# Refining a helical minibinder against a DUF58 domain-containing protein

The target is a DUF58 domain-containing protein, and the sequence used here may represent one domain of it.

Target sequence: MATVTFRDETATGKPIEEFMLPDLPENISARELVRLRVREEVARYNAAPSPRFNGLVRPVDAEVELNGYRMDAKRRIDWEKQADAAERAFRRNGFLLLVGERQVDDLSEMIDLTVDPVVSFIKLVPLVGG

Starting binder, 73 residues: DAQRERILRYLGKSFRKALREYRADRRNGASPEILEEDRERLKNLAEQIALYGDPGLLDLVKKAYREVFEDDQ

Co-folded model of the target and the binder:
Amino acid sequence: MATVTFRDETATGKPIEEFMLPDLPENISARELVRLRVREEVARYNAAPSPRFNGLVRPVDAEVELNGYRMDAKRRIDWEKQADAAERAFRRNGFLLLVGERQVDDLSEMIDLTVDPVVSFIKLVPLVGG
Amino acid sequence: DAQRERILRYLGKSFRKALREYRADRRNGASPEILEEDRERLKNLAEQIALYGDPGLLDLVKKAYREVFEDDQ
């Protein structure tokens, strides 16, 4: 079993947030890594919902704001739908995925978690006019 | 500065992969929907790369953009 450090970074490589998940299989798909990352952030949000969700991707019906996504104050997020949205966003290059310093660009790629357990999500700058 | 170069390397790798996928899909007669998805990925990456202004990578992007959006008409 492996422990993974999930890390969000800016496009300049500065850390935004990180957390660890223990007890992962030593070999896992990039898809499963993305889904686990999203499940954790949704669980944190649902435990103390607020008007702004600062997650990896936009929830359904949320408005994009400068610092996140606008939410109803009592709204909960369905983590499975959110994970599906994250997979779609990855395929459209909405964020970059790294294992250590190696870029992973295919969700079907199997990842060896025993060699470098830091998995980074590079959040790209929102484009003007979007 | 070293961190900007790092991110540009990752964006460049993504762009080259997306370009390879577009070229393969075009050769294999992929559906218009698939080709449009390929073009969308390339456009998004090109826009991100332009934000960081690397001249060498921008040249690659300009040449590829012409191939993808101008020569496929």

The site combines nonpolar strand residues with polar and charged loops. At the outset, the binder's first helix lay against target Glu9, Ala11, Thr12, Leu98, Glu101, Gln103, Asp105, Ile122 and Leu124. Its second helix reached target Arg92, Asn93 and the stretch from Leu124 to Leu127.

All structures and outcomes here were computed, and none was measured in an experiment. Each variant was built on the best design so far, called the reference, and compared with it. Mutations always refer to the binder.

## 1. p.Ser14Arg

The p.Ser14Arg variant ranked lower than the starting design. Binder Ser14, in the first helix, had hydrogen-bonded to target Gln103, whereas the variant could not be placed reliably. Arginine may be too long for a spot where a small hydroxyl group already reached its partner. Serine stayed.

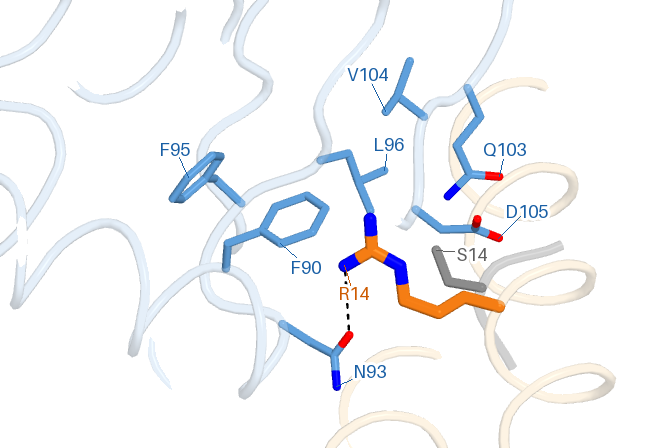
Binder p.Ser14Arg near target Leu96, Gln103 and Asp105, with the old side chain in gray, the new one in orange and target residues in blue. Each close-up shows one of several predicted models, with close polar atoms joined by dashes; the description keeps to bonds found in a majority of the models.

## 2. p.Arg41Thr/p.Glu47Gln

Together, p.Arg41Thr/p.Glu47Gln were predicted to weaken binding. In the binder's second helix, Arg41 had rested against target Arg92, and Glu47 against target Leu127. No dependable pose emerged afterwards. Threonine has less reach than arginine, and glutamine removes a charge, but the effects could not be separated. Both mutations were dropped.

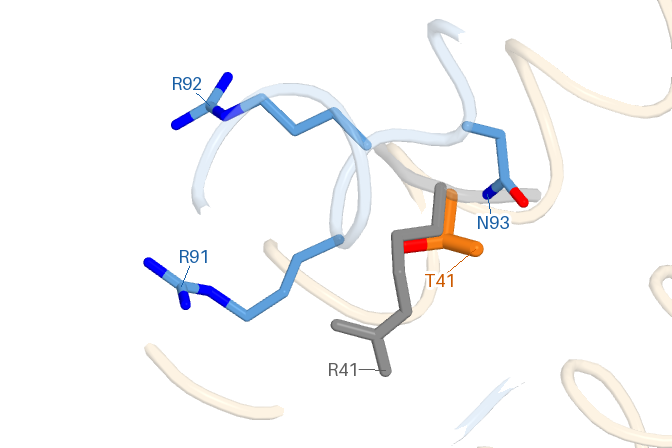
Binder p.Arg41Thr beside target Arg91, Arg92 and Asn93.

## 3. p.Arg6Ile

On its own, p.Arg6Ile gave a much poorer predicted binder. Arg6, in the binder's first helix, had formed salt bridges with target Glu9 and Glu101. Isoleucine offers these acidic groups neither charge nor hydrogen bonds, which probably explains why the variant's placement became uncertain. Arginine was retained.

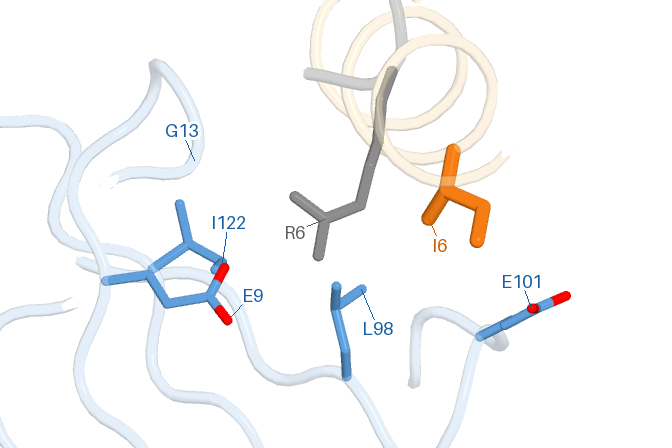
Binder p.Arg6Ile with target Glu9, Leu98 and Glu101.

## 4. p.Arg6Lys/p.Ile7Arg

The pair p.Arg6Lys/p.Ile7Arg was computed to be strongly unfavorable. Lysine kept the positive charge at binder position 6 but lacked arginine's broad, hydrogen-bonding guanidinium group. Next door, a charged side chain replaced Ile7, which had nestled against nonpolar target Ala11 and Ile122. Either change could have caused the loss of a reliable pose, and neither was kept.

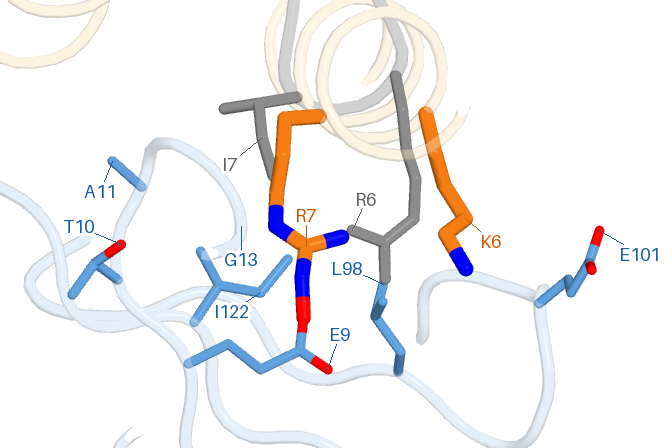
Binder p.Arg6Lys/p.Ile7Arg among target Glu9, Ala11, Glu101 and Ile122.

## 5. p.Arg4Thr/p.Glu40Ala

With p.Arg4Thr/p.Glu40Ala, the design ranked higher. Neither position, in the binder's first and second helices respectively, touched the target consistently before or after. Elsewhere, binder Gln48 gained packing against target Leu127. The contacts offered no direct explanation for the improvement, and this variant became the reference.

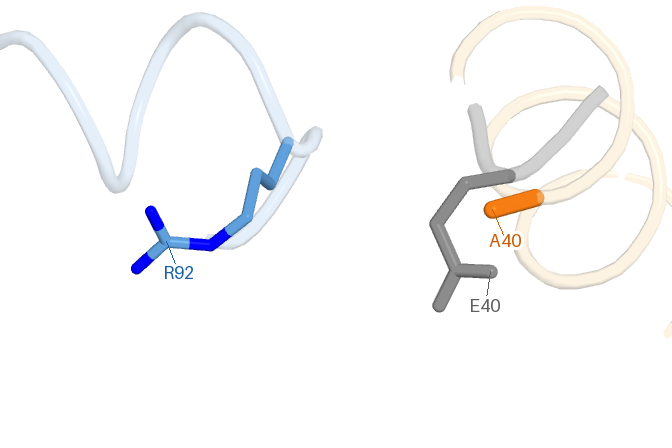
Binder p.Glu40Ala near target Arg92.

## 6. p.Lys13Gln/p.Ala40Glu/p.Leu51Ala/p.Leu60Ile

The combination p.Lys13Gln/p.Ala40Glu/p.Leu51Ala/p.Leu60Ile was predicted to bind worse. Binder Lys13 had packed against target Gln103 and hydrogen-bonded to its backbone, while the shorter glutamine only grazed it. Trimming binder Leu51 to alanine removed its contact with target Val125. Position 40 and third-helix position 60 stayed clear of the target.

Binder Tyr52 gained a hydrogen bond to the backbone of target Ala11, but binder Tyr10 lost touch with target Ile122. The losses plausibly outweighed the gain, and the reference stood.

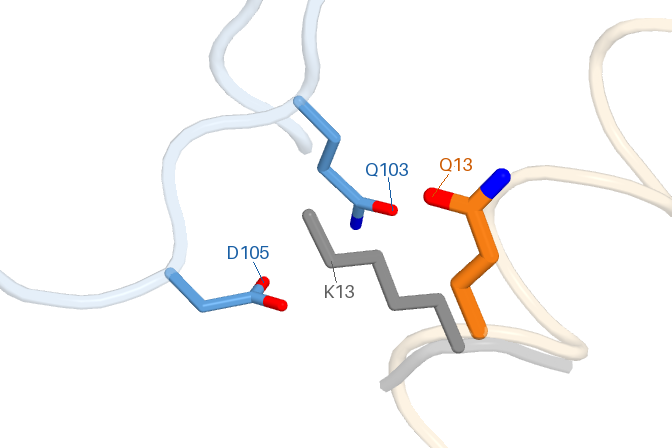
Binder p.Lys13Gln beside target Gln103 and Asp105.

## 7. p.Arg6Glu/p.Leu11Lys

Introducing p.Arg6Glu/p.Leu11Lys sent the design far lower in rank. The first mutation put a negative charge where the binder had paired with target Glu9 and Glu101. The second put a positive charge where binder Leu11 had met nonpolar target Leu124. Repulsion and the cost of burying a charge may both have contributed. The variant had no trustworthy pose and was discarded.

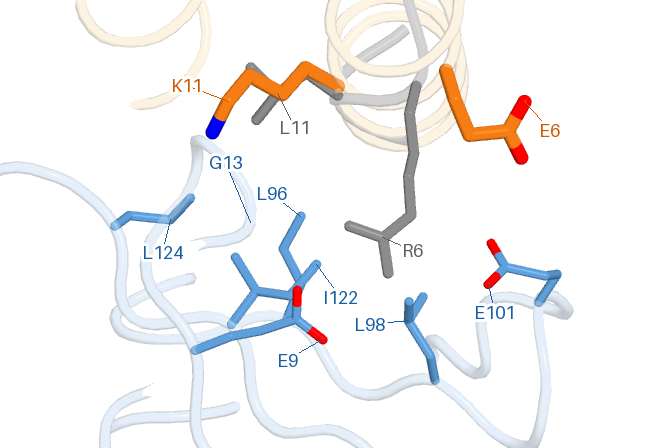
Binder p.Arg6Glu/p.Leu11Lys, laid onto the earlier design's pose, with target Glu9, Glu101 and Leu124.

## 8. p.Arg6Lys/p.Leu51Trp

The p.Arg6Lys/p.Leu51Trp variant was predicted to bind much worse. Lysine again replaced the arginine that had bridged target Glu9 and Glu101, while bulky tryptophan replaced the leucine beside target Val125. The binder's position could not be established. This second result with Lys6 hinted that charge alone was insufficient, although lysine was never tested by itself. The reference was unchanged.

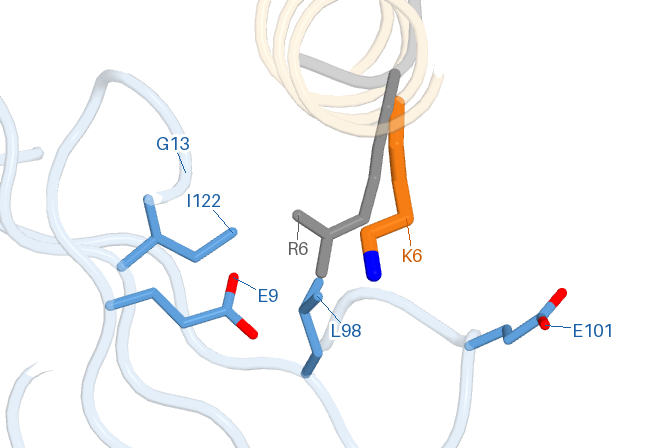
Binder p.Arg6Lys facing target Glu9 and Glu101.

## 9. p.Lys13Gln/p.Gln48Tyr

Combining p.Lys13Gln/p.Gln48Tyr was computed to be highly unfavorable. Binder Gln48, in the second helix, had packed against target Leu124 and Leu127 and hydrogen-bonded to the backbone of target Val125. No convincing pose remained. Because Gln13 had allowed one in variant 6 despite loosening contact with target Gln103, crowding by the tyrosine ring was the likelier cause, though unproven. Neither mutation was carried forward.

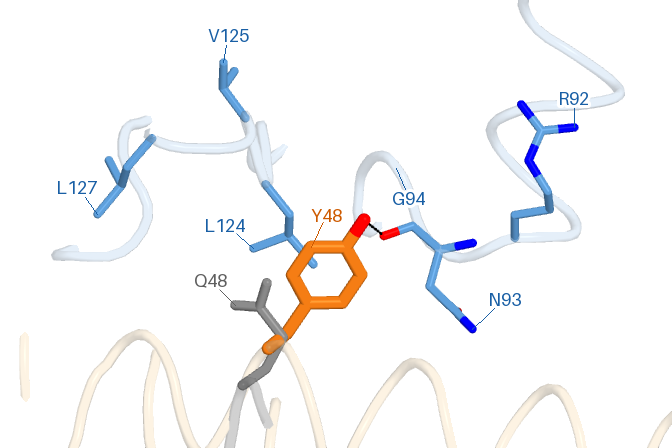
Binder p.Gln48Tyr near target Leu124, Val125 and Leu127.

## 10. p.Tyr10Leu/p.Glu47Asn

The double mutation p.Tyr10Leu/p.Glu47Asn left predicted binding about the same. Binder Tyr10 had packed against target Leu98, Gln103 and Ile122 and hydrogen-bonded to both the side chain and backbone of target Glu101. Leucine gave up Glu101 and Ile122 but reached target Leu96, keeping the Leu98 packing and both packing and a backbone hydrogen bond with Gln103.

Binder Asn47 only brushed target Leu127, and binder Ile7 lost target Ile122. New nonpolar packing may have offset these losses. Without a gain, the reference was retained.

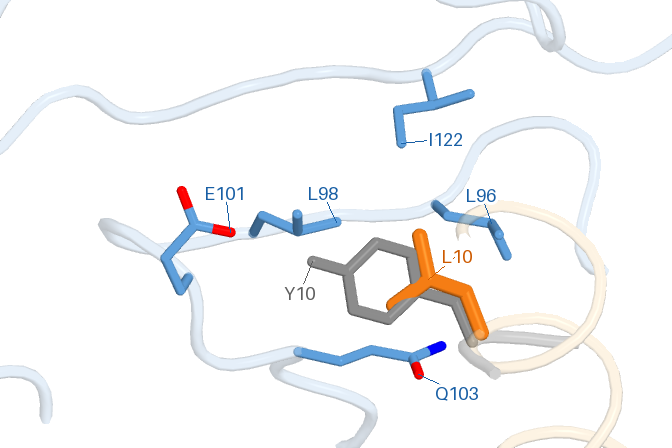
Binder p.Tyr10Leu among target Leu96, Leu98, Glu101, Gln103 and Ile122.

## 11. p.Arg6Ala/p.Asn44His

The p.Arg6Ala/p.Asn44His design was a far poorer predicted binder. Alanine could not supply the salt bridges to target Glu9 and Glu101, and histidine replaced a second-helix asparagine that had hydrogen-bonded to the backbone of target Arg92. The pose was unresolved. Losing binder Arg6 might have sufficed, so little could be inferred about His44. Both mutations were set aside.

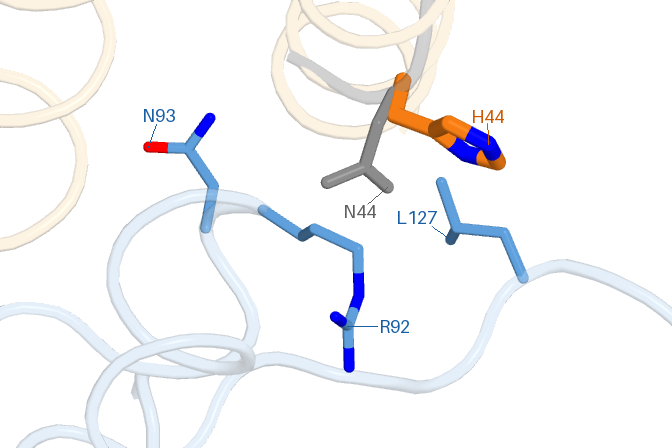
Binder p.Asn44His, laid onto the earlier design's pose, beside target Arg92, Asn93 and Leu127.

## 12. p.Gln3Asp/p.Glu5Ala/p.Lys13Arg/p.Ala40Ile

The set p.Gln3Asp/p.Glu5Ala/p.Lys13Arg/p.Ala40Ile was predicted to strengthen binding. Binder position 3 exchanged packing on target Thr12 for a salt bridge with target Lys14. Binder Arg13 hydrogen-bonded to target Gln103, whose backbone lysine had engaged, and added a salt bridge with target Asp105. Binder Ile40 reached target Arg92, which alanine had not, while position 5 still made no lasting contact.

Binder Leu11 also picked up target Leu96, and binder Tyr52 hydrogen-bonded to the backbone of target Ala11. Complementary charges and added packing probably helped, though no single mutation could be credited. All were carried into the new reference.

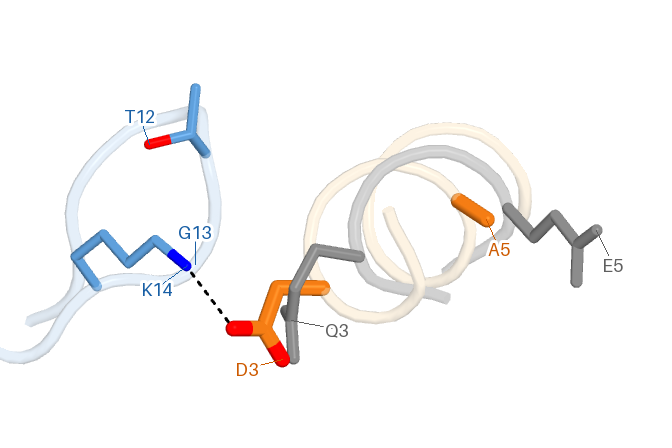
Binder p.Gln3Asp/p.Glu5Ala near target Thr12, Gly13 and Lys14.

## 13. p.Ile7Ala/p.Leu11Ile

After p.Ile7Ala/p.Leu11Ile, the design was predicted to bind better. Binder Ile7 had touched target Ala11, Thr12, Gly13 and Ile122, of which alanine kept only Thr12. Binder Ile11 held on to target Leu124 but let go of Leu96.

Meanwhile, binder Asp3 packed against target Gly13 and Lys14, and the backbones of binder Thr4 and target Thr12 formed a hydrogen bond. The binder lost hydrogen bonds from its Tyr10 backbone to target Gln103 and from Tyr52 to target Ala11, along with Leu51's packing on target Val125. Less bulk may have let the start of the helix settle closer to the target loop. This variant became the reference.

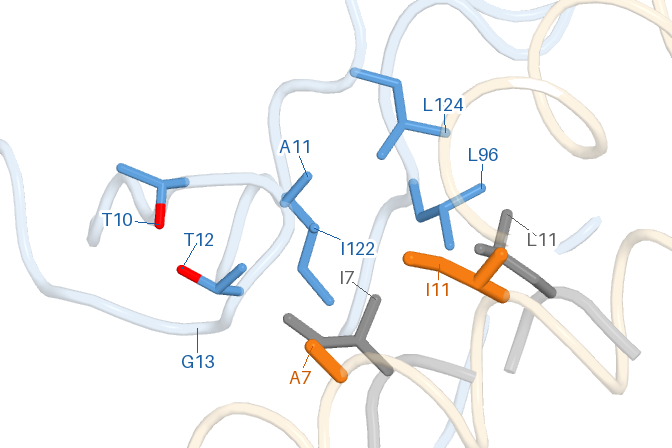
Binder p.Ile7Ala/p.Leu11Ile with target Ala11, Thr12, Leu96, Ile122 and Leu124.

## 14. p.Asp1His/p.Ala7Arg/p.Ala18Arg/p.Glu47Leu

The variant carrying p.Asp1His/p.Ala7Arg/p.Ala18Arg/p.Glu47Leu ranked far lower. It removed the acidic group through which binder Asp1 had paired with target Lys14, and put arginine where binder Ala7 had fitted against target Thr12. Binder Ala18 and Glu47 had only skimmed target Asn93 and Leu127, respectively. As in variant 4, Arg7 coincided with an unreliable pose, suggesting a poor fit without isolating it. The whole set was dropped.

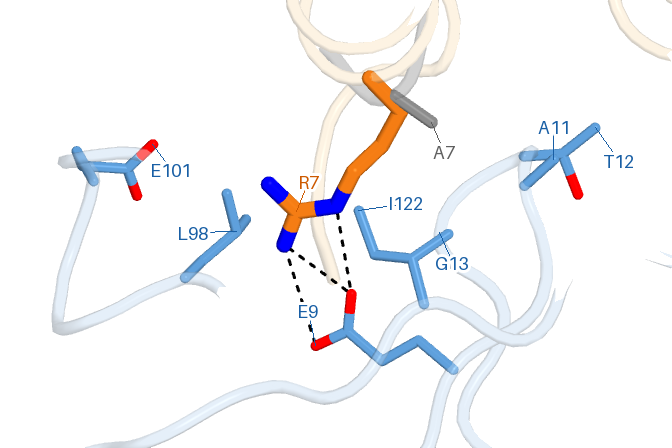
Binder p.Ala7Arg among target Ala11, Thr12, Gly13 and Ile122.

## 15. p.Gln48Pro

The single mutation p.Gln48Pro was computed to be favorable. In the reference, binder Gln48 had packed against target Ala11 and Leu124 and hydrogen-bonded to the Leu124 backbone. Proline kept only the Ala11 contact, while binder Arg41 gained packing on target Asn93.

Proline usually disrupts helices, but here its compact ring or a local bend may have seated the second helix better. A preference for little bulk would also fit the earlier tyrosine result. Pro48 joined the reference.

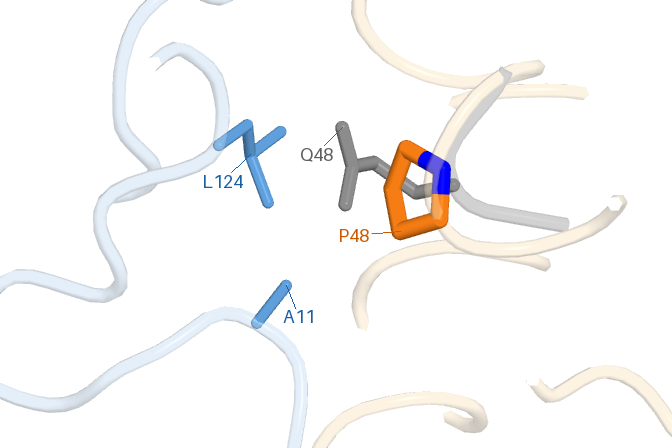
Binder p.Gln48Pro beside target Ala11 and Leu124.

## 16. p.Tyr52His

Predicted binding was essentially unchanged by p.Tyr52His. At this second-helix position in the binder, both tyrosine and histidine leaned against target Thr12, suggesting that either flat ring could serve. The reference kept tyrosine.

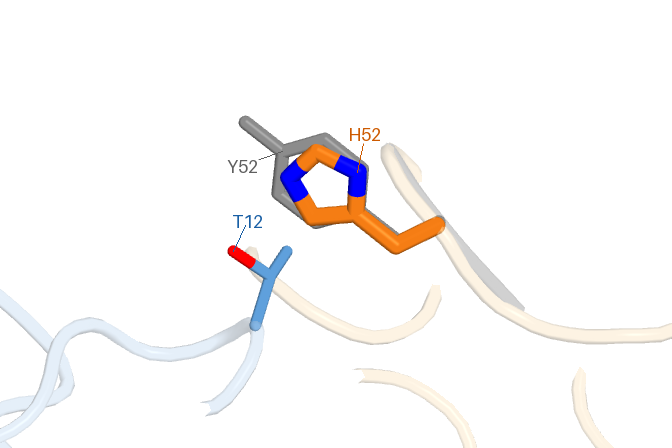
Binder p.Tyr52His next to target Thr12.

## 17. p.Leu8Met/p.Tyr52His

The p.Leu8Met/p.Tyr52His variant ranked about level with the reference. Binder His52 again preserved the contact with target Thr12. In the binder's first helix, Leu8 had made no persistent target contact, and the more flexible methionine just reached target Ala11, apparently too lightly to matter. Neither mutation was adopted.

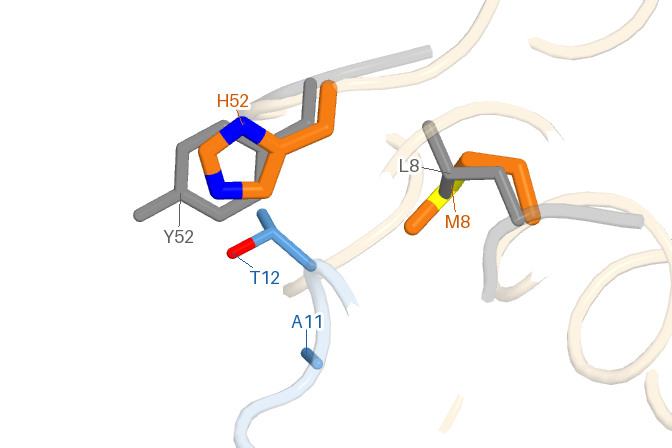
Binder p.Leu8Met/p.Tyr52His near target Ala11 and Thr12.

## The final design and what the predictions favor

Variant 15 was the best overall. It ranked far higher than the starting design, and its interface was modelled with confidence. It carried p.Gln3Asp/p.Arg4Thr/p.Glu5Ala/p.Ile7Ala/p.Leu11Ile/p.Lys13Arg/p.Glu40Ile/p.Gln48Pro.

Final sequence: DADTARALRYIGRSFRKALREYRADRRNGASPEILEEDRIRLKNLAEPIALYGDPGLLDLVKKAYREVFEDDQ

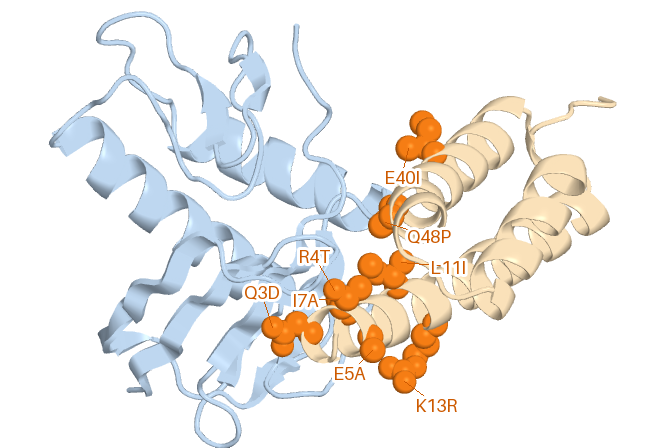
The final complex, with the target in pale blue, the binder in pale orange and side chains that differ from the start as orange spheres.

On the binder's first helix, the predictions favored Arg6, which finally paired with target Glu9; every variant replacing it ranked far lower. They also favored small, polar Ser14 facing target Gln103. Binder position 10 suited tyrosine or leucine over target Leu98, and position 11 a nonpolar side chain against target Leu124. Within combined changes, they favored acidic binder residues 1 and 3 near target Lys14, and a small residue 7 that left room beside target Thr12. Binder Arg13 arrived in a favorable set, but its contacts did not persist in the final model.

On the binder's second helix, the favored arrangement placed acidic Glu37 and nonpolar Ile40 against target Arg92, with Arg41, Asn44 and Leu45 gathered around target Asn93. Compact Pro48 suited target Ala11, and either ring tried at binder position 52 suited target Thr12.

The predictions argued most directly against isoleucine at binder position 6 and arginine at position 14. With less certainty, since other mutations accompanied them, they disfavored any other replacement of Arg6, positive charges at binder positions 7 and 11, and large aromatic side chains at positions 48 and 51.